Interviewer: The target is a bacterial NIF system FeS cluster assembly NifU N-terminal domain-containing protein.

Target sequence: MDSKQMDSKQIDAKQMALYDPKLMKSYREAQHRGELENATFVSDVKNPSCGDHVIFAGIVQNGVLMTLKFSGDGSMLSQAFAERLCNHVIGKSVPEIMALGEVEAKNILEIELGPTRLKTVYWVLTVLQKGISNHA

Starting minibinder sequence: SWFERVLRRRGPRARRILAAAYRRLAAEYDDLDANVLGDALFDLVEQGPDGDLAAFRRALDRIRRRYRQ

Designer: All structures and effects here come from computation, not from experiment.

Interviewer: What does V36A do to the binder?

Designer: V36, on the third helix, packs against target Y19, Y27 and M76. Alanine is predicted to be highly damaging, with no reliable bound pose. It is probably too small to fill that hydrophobic patch.

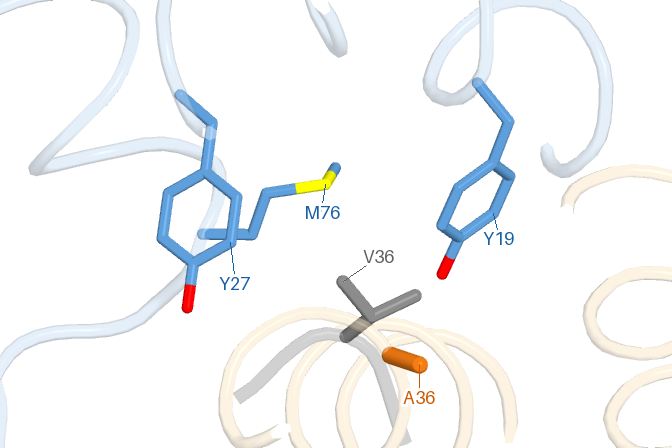
V36A overlaid on the parent's pose near target Y19, Y27 and M76, with old side chains gray, new ones orange and target residues blue. Only one of the repeated predictions is pictured each time, with dashes for its possible hydrogen bonds; only those that persist from model to model count as bonds in the text.

Interviewer: How about V6I/R9A, in the first helix?

Designer: V6 grazes target C50, while R9 hydrogen-bonds to the backbone of target S49. The mutant ranks far lower and has no convincing placement. Losing arginine's hydrogen bond could explain that, though the isoleucine may contribute.

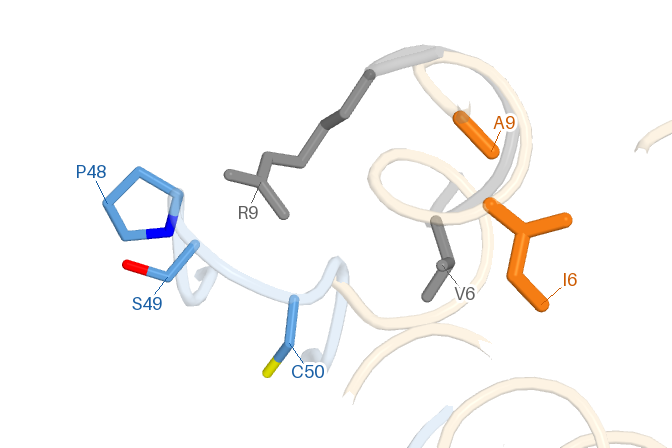
V6I/R9A overlaid on the parent's pose beside target P48, S49 and C50.

Interviewer: And N35L/V36M?

Designer: N35 hydrogen-bonds to target Y27, next to where V36 packs. The pair is predicted to be strongly deleterious, leaving the pose uncertain. Leucine's side chain cannot hydrogen-bond, and methionine may fit the valine's space poorly.

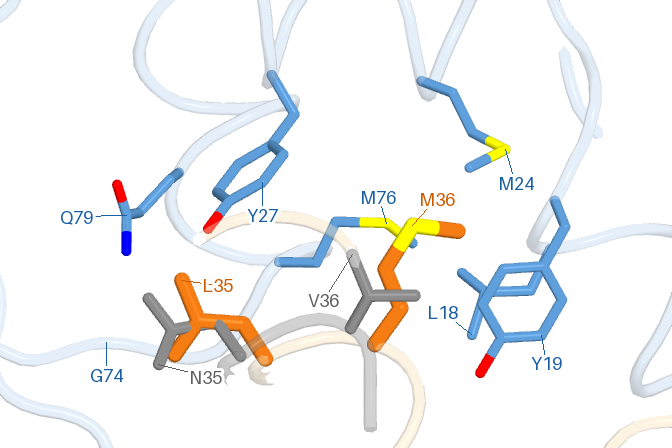
N35L/V36M overlaid on the parent's pose near target Y19, Y27 and M76.

Interviewer: What happens with S1A/F42I?

Designer: S1 brushes target D73, and F42, on the third helix, rests against target C50, T116 and R117. This mutant ranks higher and becomes the parent. A1 still brushes D73, and I42 makes no lasting contact. Binder W2 gains target D52, binder N35 trades target Y27 for hydrogen bonds to D73 and the G74 backbone, and binder D39 leaves target L18. Removing the ring may let the binder settle differently.

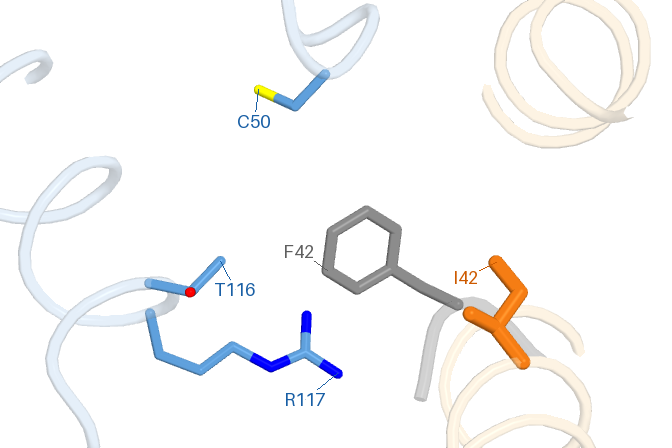
F42I with target C50, T116 and R117.

Interviewer: What about A40R/D43Y, on that same helix?

Designer: Both hydrogen-bond to target Y19, A40 through its backbone, and D43 forms a salt bridge with target R117. The edits are predicted to be very harmful, and no dependable pose emerges. They remove an acid facing R117 and probably crowd Y19.

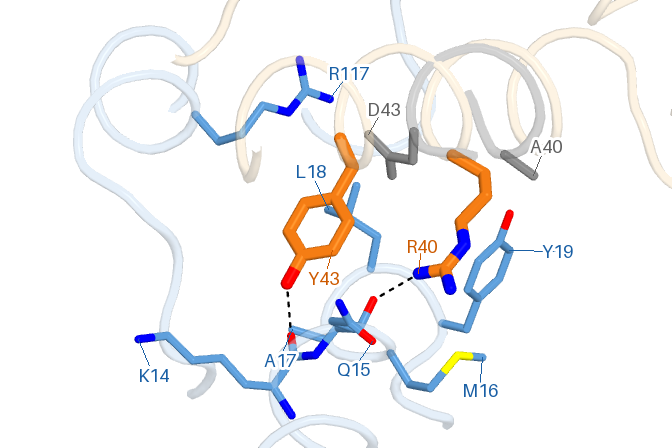
A40R/D43Y with target Q15, Y19, R117 and neighbors.

Interviewer: And W2R by itself?

Designer: W2 lies across target G51, D52 and D73 through S75, with a backbone hydrogen bond to D73. The mutant ranks much lower, without a credible pose. In this parent, the ring's broad packing seems hard to replace.

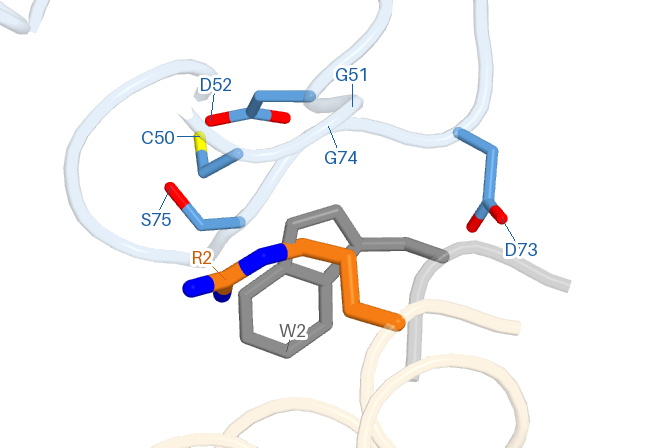
W2R with target C50 through D52 and D73 through S75.

Interviewer: How does L44F/I63V/Q69W fare?

Designer: L44 touches target I11, I63 in the fourth helix sits against target M16 and Y19, and Q69 meets target P21. The combination is predicted to be severely damaging, with no clear docking. Valine may underfill its site, or the new rings may crowd theirs.

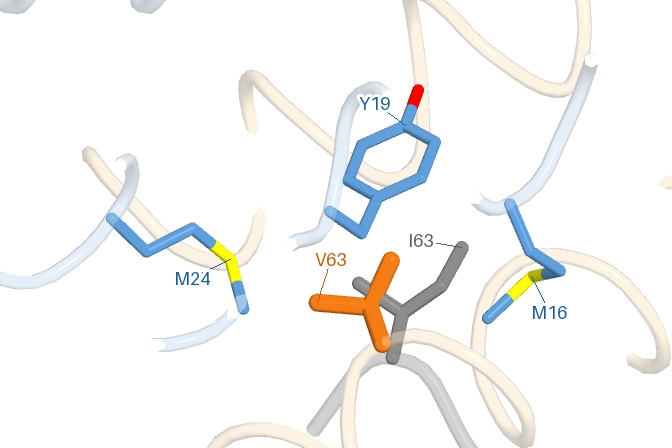
I63V overlaid on the parent's pose near target M16, Y19 and M24.

Interviewer: What of D33G/A55R?

Designer: D33, in a loop, packs against and hydrogen-bonds to target Y27, while A55 in the fourth helix has no regular partner. This ranks far lower and yields no trustworthy pose. Glycine removes the hydrogen-bonding side chain and may loosen the loop, though the arginine's effect isn't separated.

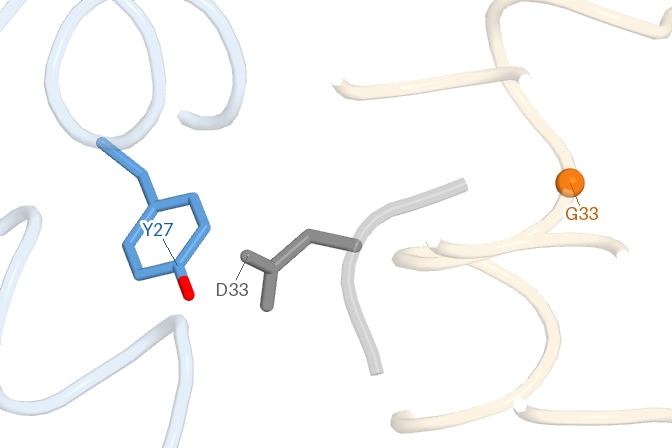
D33G overlaid on the parent's pose beside target Y27.

Interviewer: And I63Y/R68D?

Designer: I63 packs on target M16 and Y19, and R68 only skims target R28. The prediction is strongly deleterious, with the pose unresolved. Tyrosine may be the wrong shape there, and the charge reversal could also matter.

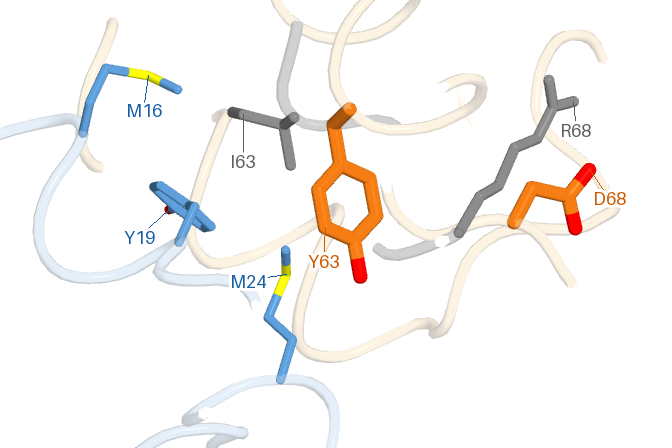
I63Y/R68D overlaid on the parent's pose near target M16, Y19 and M24.

Interviewer: What does D33E/I63S do?

Designer: It alters the partners of target Y27 and of target M16 and Y19. It is predicted to be very harmful, again without a reliable pose. Glutamate keeps the charge but may overreach, while serine gives up hydrophobic surface.

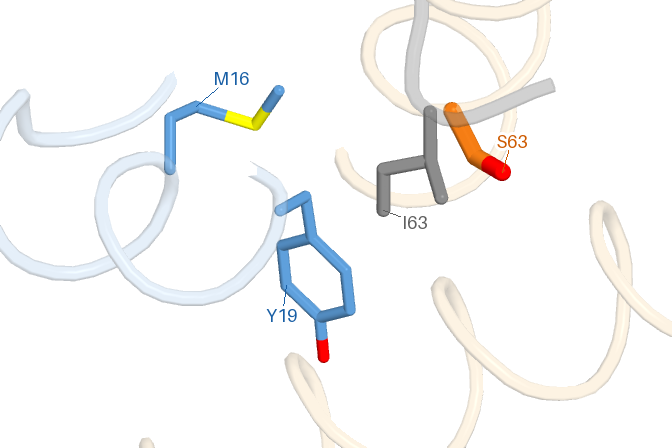
I63S overlaid on the parent's pose near target M16 and Y19.

Interviewer: How about A59I/Y67W, in the fourth helix?

Designer: A59 grazes target I11. Y67 packs against target M24 and R28, and its backbone hydrogen-bonds to R28. The pair is predicted to be advantageous and is carried forward. W67 keeps those contacts and adds target Y27, while I59 lightly touches target D12, Q15 and M16. Binder R9 gains target C50, and binder R66 stops packing on target Y19. The larger ring plausibly covers more of the target helix.

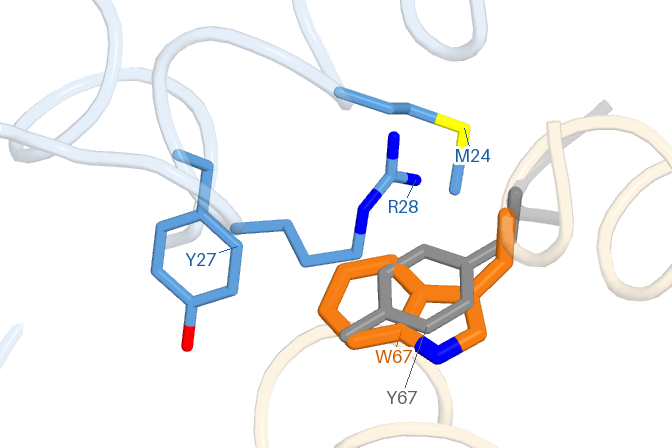
Y67W with target M24, Y27 and R28.

Interviewer: And R66K/R68Y?

Designer: R66 hydrogen-bonds to the backbone at target M16 and Y19 and packs on M16 and P21, while R68 skims target R28. The mutant ranks far lower. Y68 packs against R28, but K66 holds no stable contact, and hydrogen bonds to target G74 and Q15 disappear, although binder N35 gains one to target Y27. Lysine probably cannot bridge backbone carbonyls as arginine's wider head does.

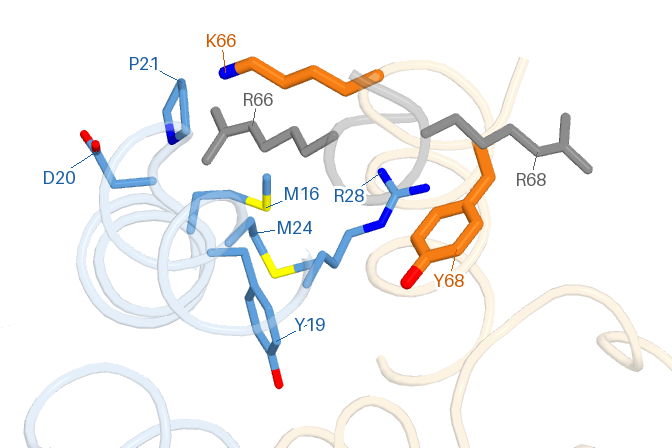
R66K/R68Y with target M16, Y19, P21, R28 and neighbors.

Interviewer: What happens with V6A/I63K?

Designer: V6 grazes target C50, and I63 lies against target M16 and Y19. These edits are predicted to be highly deleterious, with no settled pose. Lysine likely suits that hydrophobic spot poorly. Every I63 replacement so far fares badly, though always alongside other edits.

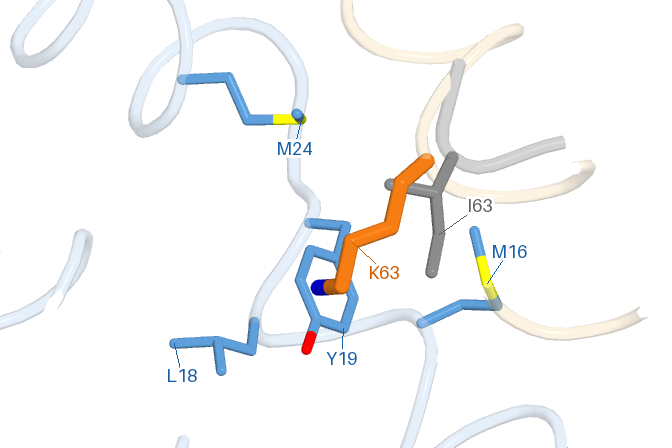
I63K overlaid on the parent's pose near target M16, L18, Y19 and M24.

Interviewer: What about A1S/W2R/A55R?

Designer: A1 brushes target D73, W2 covers target D73 through S75, and A55 has no regular partner. Together they are predicted to be beneficial, giving a new parent. S1 makes a backbone hydrogen bond to D73. R2 hydrogen-bonds to the target's C50 backbone and packs on G51, D52 and S75. R55 forms a salt bridge with target D12 and a hydrogen bond to Q15. Binder D39, Q47 and R58 gain target S75, Q15 and S8 respectively, while binder R9 loses target C50.

Interviewer: Yet W2R and A55R both appear in earlier mutants that rank far lower.

Designer: Yes, so context matters. The parent and accompanying edits differ, and the new contacts around target D12 may offset losing the ring. No single edit can take the credit.

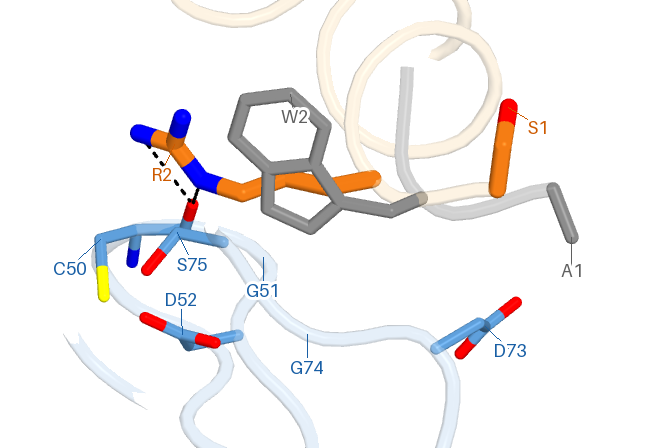
A1S/W2R with target C50 through D52 and D73 through S75.

Interviewer: And A19R/W67Y?

Designer: A19, in the second helix, has no steady partner, while W67 spans target M24, Y27 and R28. This ranks lower, so the parent stays. R19 finds no partner either, and Y67 loses Y27. That supports the larger ring, although R19 could contribute.

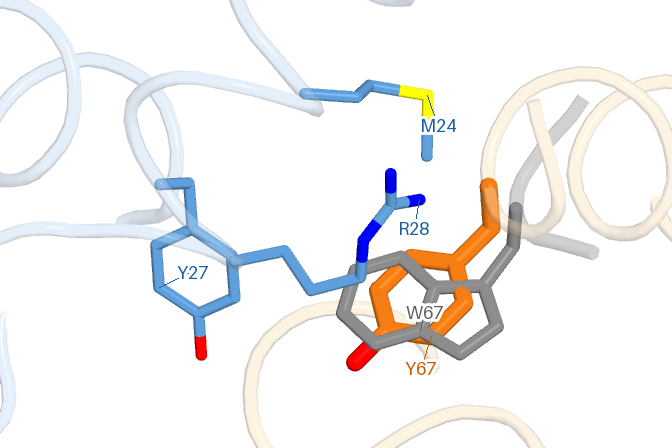
W67Y with target M24, Y27 and R28.

Interviewer: What does L25F do?

Designer: L25, also in the second helix, makes no consistent target contact. The edit is predicted to be helpful and is kept. F25 makes none either, while binder R9 swaps its hydrogen bond to target S49 for packing on P48. The contacts don't explain the gain, which might reflect packing within the binder.

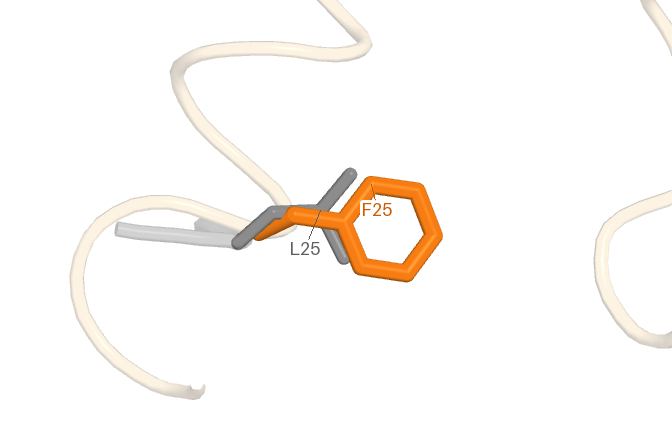
L25F, with no target residue close enough to draw.

Interviewer: How about N35Q/G48F?

Designer: N35 now hydrogen-bonds to target Y27 and the G74 backbone, and G48, in a loop, has no stable contact. The mutant ranks higher and is adopted. Q35 keeps the G74 bond and packs on target Y27 and S75, giving up the Y27 hydrogen bond. F48 packs against target I11, while binder I59 loses target M16. The longer amide and the added hydrophobic contact may both help.

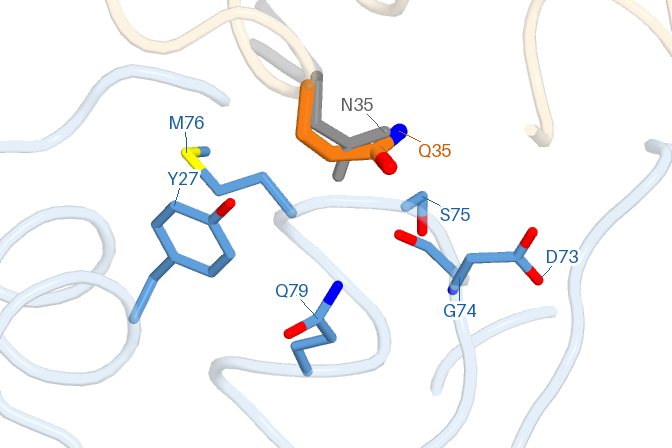
N35Q with target Y27, D73 through M76, and Q79.

Interviewer: Which design is best overall?

Designer: That last mutant, W2R/L25F/N35Q/F42I/G48F/A55R/A59I/Y67W relative to the start. It ranks far higher than the starting design, with a confidently predicted interface.

Its sequence: SRFERVLRRRGPRARRILAAAYRRFAAEYDDLDAQVLGDALIDLVEQFPDGDLARFRRILDRIRRRWRQ

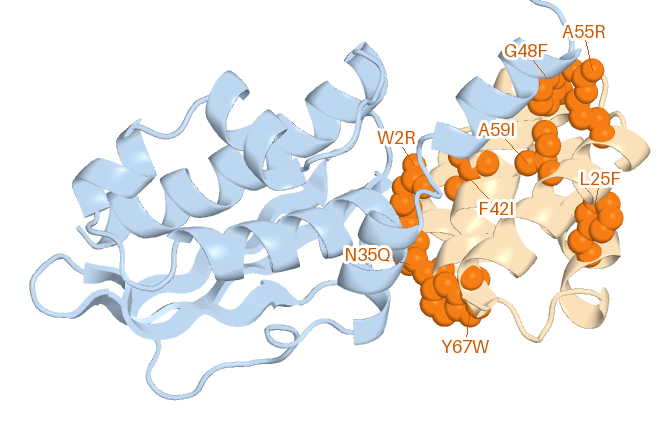
The whole final complex, target pale blue and binder pale orange, with side chains that differ from the start as orange spheres.

Interviewer: So what does this target want from a binder?

Designer: The predictions favor branched hydrophobic side chains at binder 36 and 63, against target Y19, Y27, M76 and M16, and tryptophan at 67 across target M24, Y27 and R28. A ring at binder 48 can reach target I11.

Around these, they favor arginines at binder 5, 9 and 66 for hydrogen bonds to the target backbone, aspartates at 33 and 43 facing target Y27 and R117, and an amide at 35 near target G74. Binder R5 pairs with target D73, and a fourth-helix arginine with target D12, which is R58 in the final model. Position 2 takes tryptophan or arginine, depending on context.

They argue against shrinking V36 and, less firmly because those edits come in combinations, against replacing I63, trimming R9, substituting lysine for R66, altering D33 or adding bulk at 40 and 43.